# Designing a minibinder for elongation factor Tu, substitution by substitution

The target is an actinomycete sequence annotated as elongation factor Tu, possibly just one domain of it.

Target sequence: MGFFRKSEARDAPASKPGTPFTFRVDDMFTITGRGRVFTGVVESGEVVIGTSAALVLDDRVLPGRVARIEARRRKSQTLRSGETGGVFLDGITTEDLPLRHSDGDMRVDVTALKGALIRSSD

The starting design is a helical minibinder of 74 residues.

Starting sequence: DEEDERLFEYFLSIAEENFSSPEFLELIEEMEDELIEDLREIAKAAGSEEEFEEEMYNLLLYYRKINLEDEEEQ

The two are predicted to dock like this:
């Protein structure tokens, strides 16, 4: 048993990156029992459940992970370029999002989310 | 099960009252098993019939948004 430098655990070639993707956000809903979902269209690539992905805003980049995808009549593990759907991200809280005052409450400013991107960061 | 059926029938009545697309209404009818979980969660969370209806309408808007192609009106 020699003293051996660990070396290549972080460069595991068996782990395969997914197709890079960009999903353009046009709305957001909060669904009771399921949470926050961003709706929009895939501009390029393919959104895949389990992929590390960031919500890219004008002034910040919020790291997250694709937790769930919903599209059309089918439950989906993916969304492909040109498809409309809903993407749920883990790792992002309401406090991370743009907020505005509305009648004494702080609410997510959905107007500021229009044009945001969800991009693969894997 | 009887509560589930009543919840879903009520949801369908909200859908029929607010949306006219036969394609969308058929989709909603076909998704009963999936939607019933959402409706149970709404029933637990809502404190009034008005909140029930608001949450149900929100759910319908979401499903319409992701399940039908957007209108290409300018």
């Amino acid at each position: 048993m020699g003293f051996f430098r660990k070396s290549e655990a972080r460069d595991a070639p068996a782990s395969k990156p997914g197709t890079p993707f960009t999903f353009r956000v046009d709305d957001m809903f909060t669904i009771t029992g399921r949470g926050r979902v961003f709706t929009g269209v895939v501009e390029s690539g393919e959104v895949v459940i389990g992929t590390s992905a960031a919500l890219v805003l004008d002034d910040r980049v919020l790291p997250g992970r694709v937790a769930r995808i919903e599209a059309r009549r089918r439950k989906s593990q993916t969304l492909r370029s040109g498809e409309t759907g809903g993407v749920f991200l883990d790792g992002i809280t309401t406090e991370d999002l743009p907020l505005r005052h509305s009648d004494g409450d702080m609410r997510v400013d959905v107007t500021a989310l229009k044009g945001a991107l969800i991009r693969s960061s894997d | 099960d009887e509560e589930d059926e009543r919840l879903f029938e009520y949801f369908l009545s909200i859908a029929e009252e607010n949306f006219s697309s036969p394609e969308f209404l058929e989709l909603i009818e076909e998704m009963e098993d999936e939607l019933i979980e959402d409706l149970r969660e709404i029933a637990k969370a809502a404190g009034s019939e008005e909140e029930f209806e608001e949450e149900m309408y929100n759910l319908l808007l979401y499903y319409r948004k992701i399940n039908l192609e957007d209108e290409e009106e300018q």

The target's site combines a strand surface, including F29, I31, V37, T39 and E70, with loops carrying T32, G33, R72 and R73. The binder's third helix lies across the strands, while its second reaches the loops. All structures and binding effects here are inferred by computation, not observed.

Substitutions are always in the binder, and each mutant is made from and compared with the incumbent, the best design so far.

## 1. Position 61

With L to F at position 61, the mutant is predicted to outperform the incumbent. Both side chains only graze target F29, and binder E41 loses its packing on target T32, so the contacts don't explain the gain. F61 is carried forward.

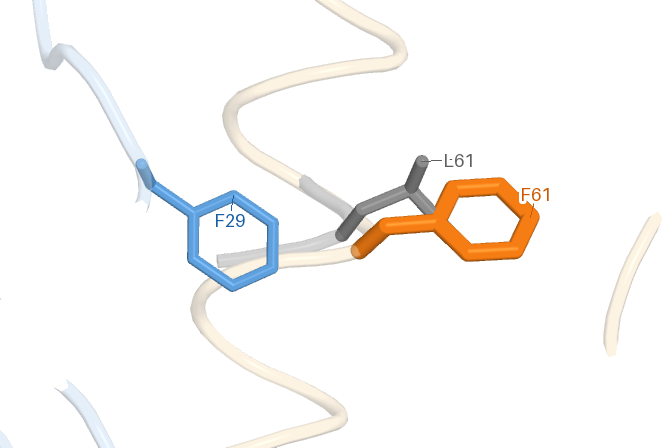
L to F at position 61 beside target F29, with the old side chain gray, the new one orange and target residues blue. Only one of the repeated predictions is pictured each time, with dashes for its possible hydrogen bonds; the description keeps to bonds found in a majority of the models.

## 2. Positions 34, 62 and 66

Combining E to W at position 34, Y to L at 62 and I to N at 66 is a large predicted loss for binding. No reliable pose emerges. In the incumbent, Y62 covers target F29, I31, V37 and T39 and hydrogen-bonds to E70, while I66 rests on target T39, E70 and G85. Shrinking one and making the other polar plausibly undermines that core.

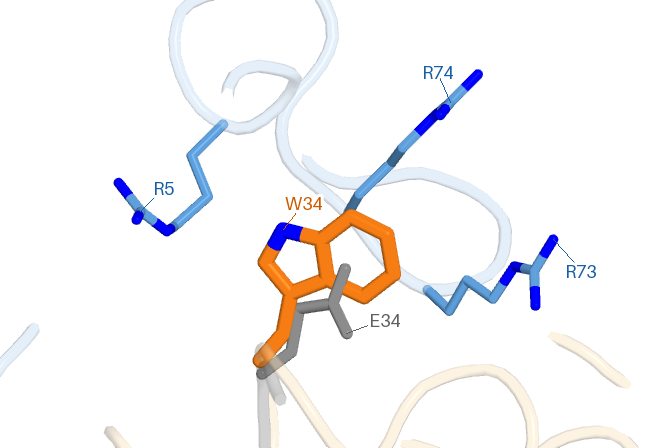
E to W at position 34, overlaid on the earlier pose, near target R5, R73 and R74.

## 3. Positions 41, 49 and 61

So, E to D at position 41, E to R at 49 and F to R at 61, versus the incumbent: modelled binding is about the same. D41 settles against target T32 and G33, R61 adds a salt bridge to target D27, and position 49 stays out of contact. Extra contacts bring no net benefit, so the incumbent stays.

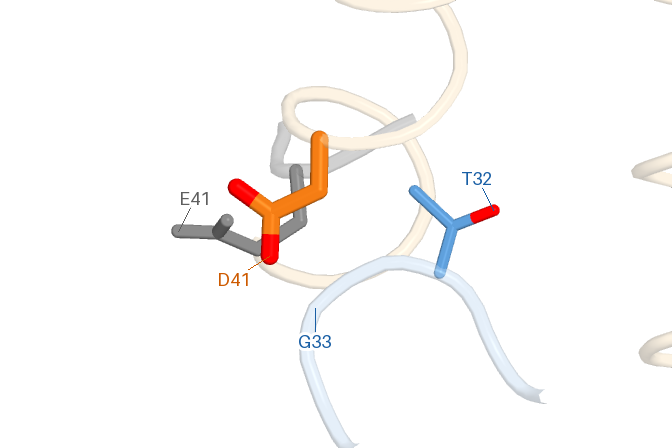
E to D at position 41, with target T32 and G33.

## 4. Position 62

After Y to R at position 62, predicted binding deteriorates sharply. This substitution alone leaves no dependable pose. Arginine could in principle pair with target E70, but it probably substitutes poorly for an aromatic ring on the hydrophobic patch of target F29, I31 and V37.

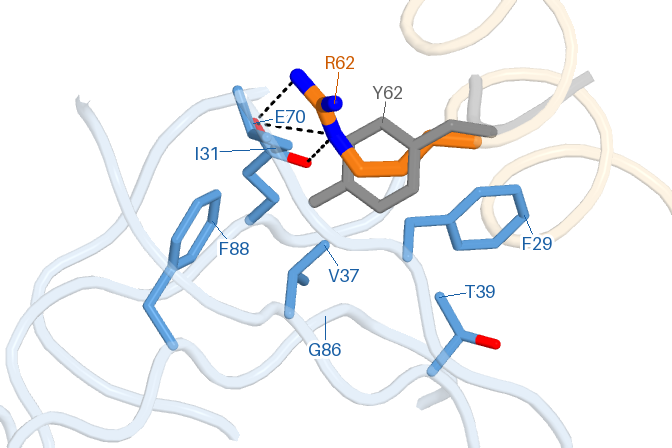
Y to R at position 62, with target F29, I31, V37, T39 and E70.

## 5. Positions 34, 41 and 62

With E to A at position 34, E to Q at 41 and Y to W at 62, computed affinity decreases. W62 still covers the hydrophobic patch but loses the hydrogen bond to target E70, and binder K65 loses its salt bridge to target D27. A new bridge from binder E54 to target R107 doesn't compensate. Tyrosine's size and hydroxyl may both matter, though the other substitutions could contribute.

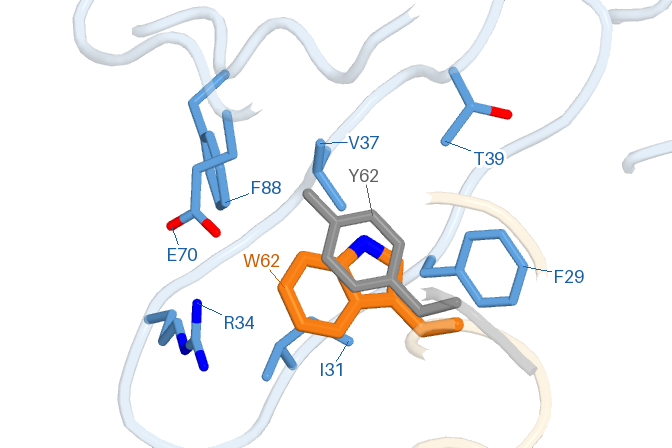
Y to W at position 62, with target F29, I31, V37 and E70.

## 6. Positions 55, 58 and 62

The mutant with E to Y at position 55, N to L at 58 and Y to R at 62 is expected to bind far more weakly than the incumbent. It finds no convincing pose. The replaced E55 and N58 hydrogen-bond to target T32 and the T30 backbone, respectively, but R62 alone already disrupts the model, so their importance remains unclear.

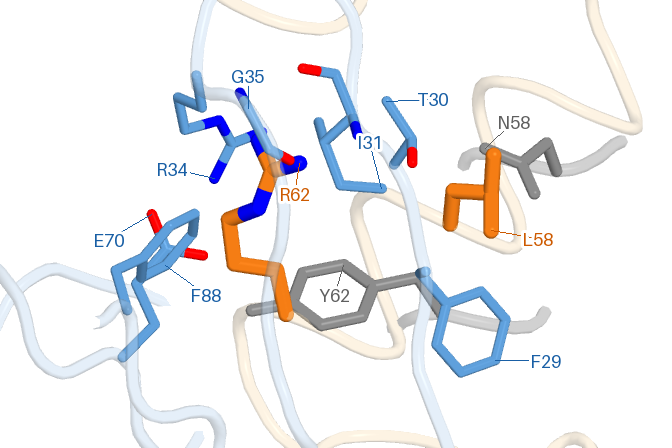
Y to R at position 62 and N to L at 58, overlaid on the earlier pose, near target F29, T30, I31 and E70.

## 7. Position 61

With F to I at position 61, the mutant is predicted to underperform the incumbent. The pose shifts, placing I61 on target V37 and F88. Binder M31 leaves target R73, I66 leaves target T39, and N67 loses its hydrogen bond to the target's R72 backbone. The new hydrophobic packing seems to cost more than it earns.

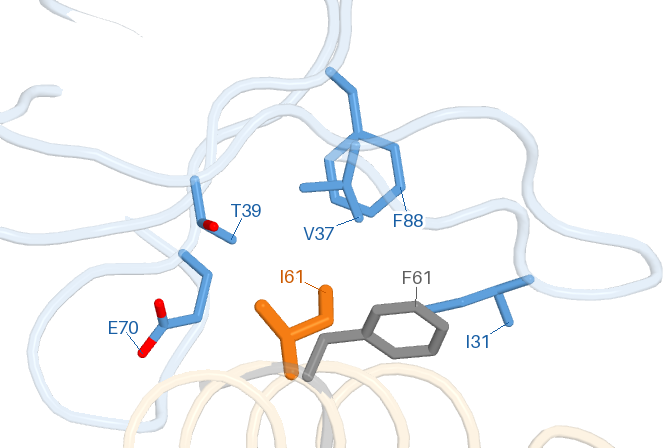
F to I at position 61, with the old binder overlaid on the new pose, near target V37 and F88.

## 8. Positions 61, 67 and 72

Combining F to Q at position 61, N to H at 67 and E to D at 72 is a predicted gain for binding. N67 engages only target R72, whereas H67 packs against target E70, R72 and R73 and hydrogen-bonds to E70 and R73. Binder I66 also gains a backbone hydrogen bond to target R72.

Q61 merely brushes target F29 and D72 has no lasting contact, so histidine is the likeliest contributor, though it is never tested alone. All three substitutions go into the new incumbent.

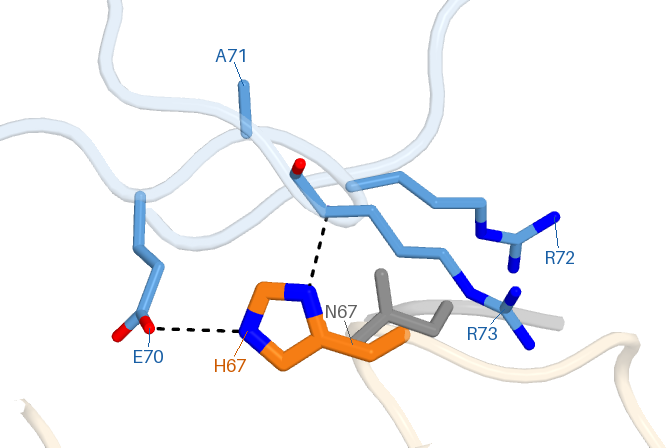
N to H at position 67, with target E70, A71, R72 and R73.

## 9. Positions 41, 42 and 68

So, E to Q at position 41, I to M at 42 and L to R at 68, versus the incumbent: modelled binding is weaker. M42 keeps packing on target T32, but Q41 loosens there. The backbone hydrogen bonds from binder positions 66 and 68 to target R72 vanish, as does H67's bond to target E70. Arginine may be unwelcome beside this positively charged loop.

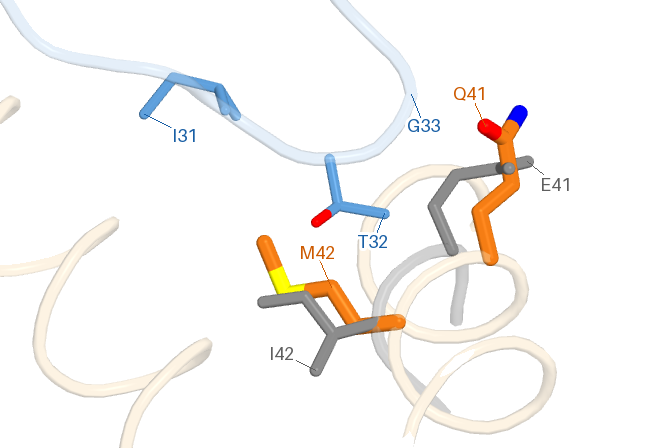
E to Q at position 41 and I to M at 42, with target I31, T32 and G33.

## 10. Positions 29, 33 and 69

After E to R at position 29, D to E at 33 and E to G at 69, predicted binding deteriorates. Positions 29 and 33 have no regular target contact, and position 69 goes from grazing target R72 to grazing T84. Yet binder I66 and H67 lose their hydrogen bonds to target R72 and E70, suggesting an indirect effect.

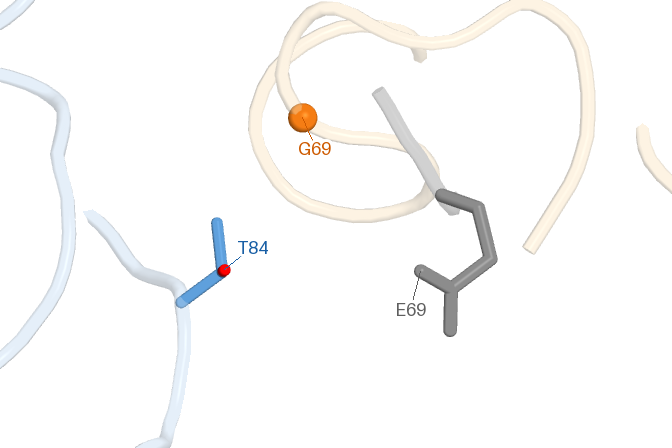
E to G at position 69, with the old binder overlaid on the new pose, near target T84.

## 11. Positions 23, 65 and 67

With E to W at position 23, K to Y at 65 and H to Q at 67, computed affinity falls steeply. Two salt bridges disappear: binder E23 to target R73, and binder K65 to target D27. Q67 bonds to the target's A71 and R73 backbone but misses E70. Stripping polar contacts from both sides of the site probably explains the drop.

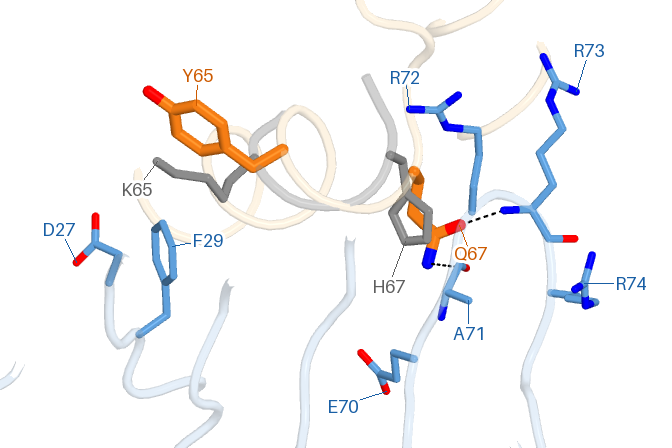
K to Y at position 65 and H to Q at 67, with target D27, F29, E70, R72 and R73.

## 12. Positions 41, 55 and 68

The mutant with E to M at position 41, E to L at 55 and L to H at 68 is expected to bind more weakly than the incumbent. M41 preserves the packing on target T32 and G33, but leucine cannot replace E55's hydrogen bond to T32. Binder positions 66 and 68 again lose their bonds to target R72, and H67 its bond to target E70. Either region could be responsible.

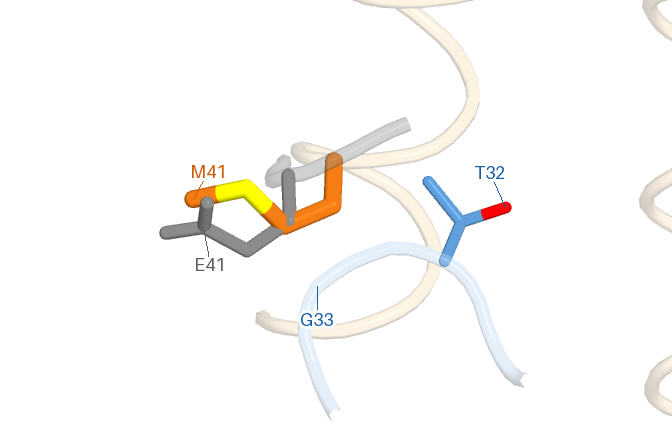
E to M at position 41, with target T32 and G33.

## 13. Position 69

With E to G at position 69 alone, the mutant is predicted to underperform the incumbent. Both residues only skim target R72, but binder I66 loses its backbone hydrogen bond there. Glycine may loosen the end of the helix, and it removes a negative charge near the arginine. This could also account for mutant 10.

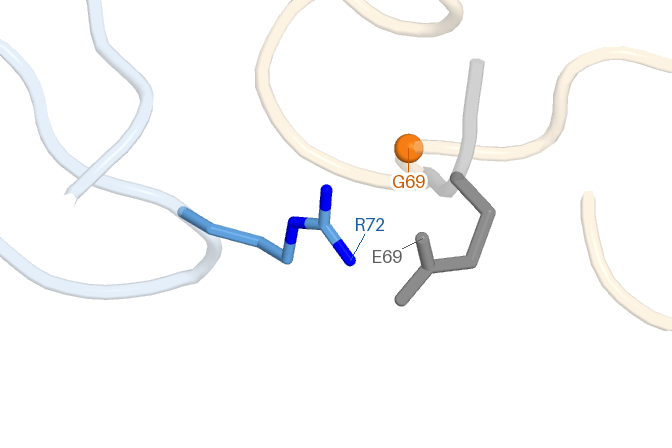
E to G at position 69, with target R72.

## 14. Positions 23, 34 and 66

Combining E to H at position 23, E to G at 34 and I to V at 66 is a predicted loss for binding. V66 retains isoleucine's contacts, but H23 gives up the salt bridge to target R73, and H67 loses its bond to target E70. Glycine may also destabilize the binder's second helix.

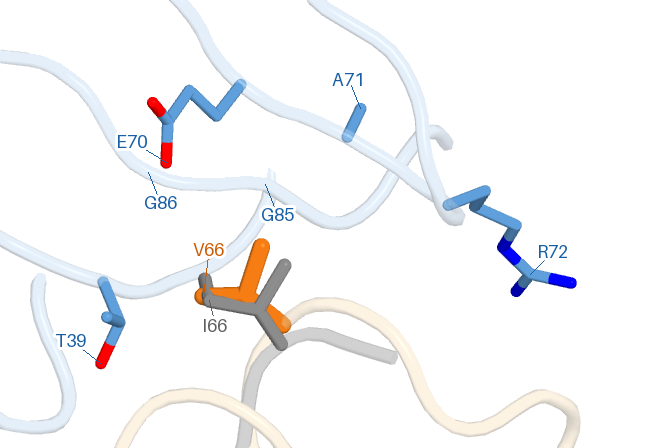
I to V at position 66, with target T39, E70, R72 and G85.

## 15. Position 14

So, I to V at position 14 versus the incumbent: modelled binding is about equal. Neither residue in this first-helix position holds a target contact, and binder I42's lost packing on target T32 has little apparent cost. The incumbent stays.

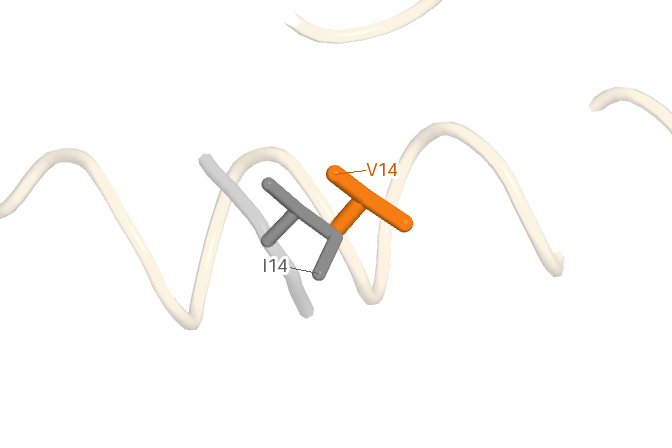
I to V at position 14, with no target residue close enough to draw.

## 16. Positions 27, 34 and 61

After L to V at position 27, E to L at 34 and Q to N at 61, predicted binding remains comparable. V27 still rests on target R73, L34 finds target R34, and N61 stays marginal. Binder E26 adds a salt bridge to target R73, without a net gain, so nothing is carried forward.

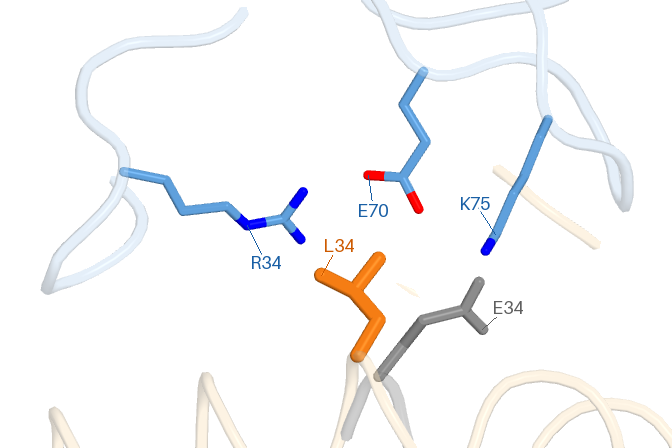
E to L at position 34, with target R34, E70 and K75.

## 17. Position 41

With E to H at position 41, computed affinity is maintained. Histidine packs on target T32 and G33 as glutamate does, suggesting that negative charge is dispensable here. The incumbent is kept.

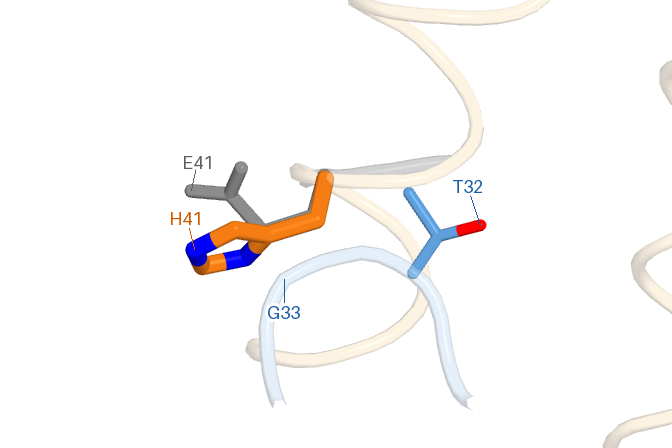
E to H at position 41, with target T32 and G33.

## 18. Positions 45, 59 and 69

The mutant with A to R at position 45, L to A at 59 and E to D at 69 is expected to bind far more weakly than the incumbent. R45 reaches target T32, but A59 hardly reaches target I31, where leucine packs. D69 still skims target R72, while binder I66 and H67 lose their bonds to target R72 and E70. Lost hydrophobic cover is a plausible cause, though it isn't isolated.

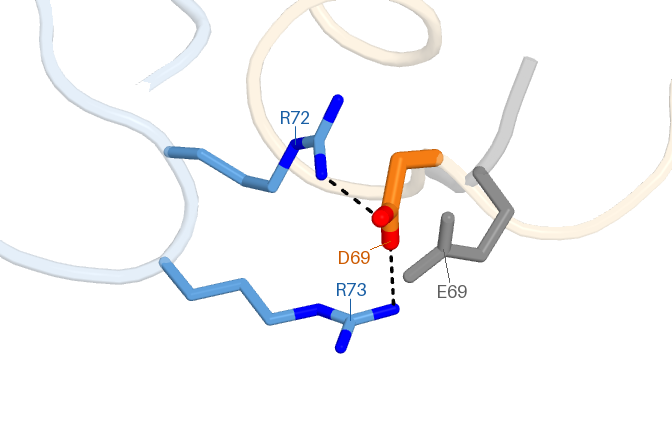
E to D at position 69, with target R72 and R73.

## What this target wants

The best design is mutant 8, which differs from the start by Q61, H67 and D72. It is predicted to bind far better than the start, with a confidently modelled interface.

Final sequence: DEEDERLFEYFLSIAEENFSSPEFLELIEEMEDELIEDLREIAKAAGSEEEFEEEMYNLLQYYRKIHLEDEDEQ

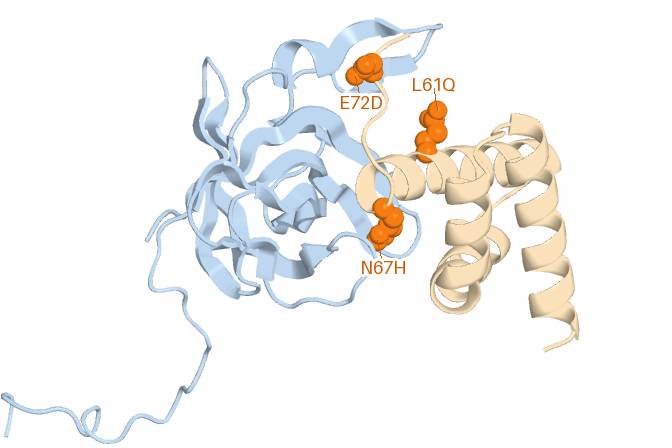
The final complex, with the target pale blue, the binder pale orange and side chains that differ from the start as orange spheres.

The predictions favor a core built around binder Y62, its ring on the target's hydrophobic strand patch and its hydroxyl at target E70, flanked by hydrophobic L59 and I66. They also favor H67 against target E70 through R73, with binder positions 66 and 68 placed to make backbone hydrogen bonds to target R72.

Around that core, the favored design pairs binder E23 with target R73, D38 with target R34, and K65 with target D27, while polar E55 and N58 bond to target T32 and T30. Most of these are tested only in combination, and D38 not at all. Binder positions 14 and 41 look more forgiving.

The clearest substitutions to avoid are arginine at 62, glycine at 69 and the pose-shifting isoleucine at 61. Added contacts are not enough in these models, especially when they come at the expense of the hydrogen bonds around target E70 and R72.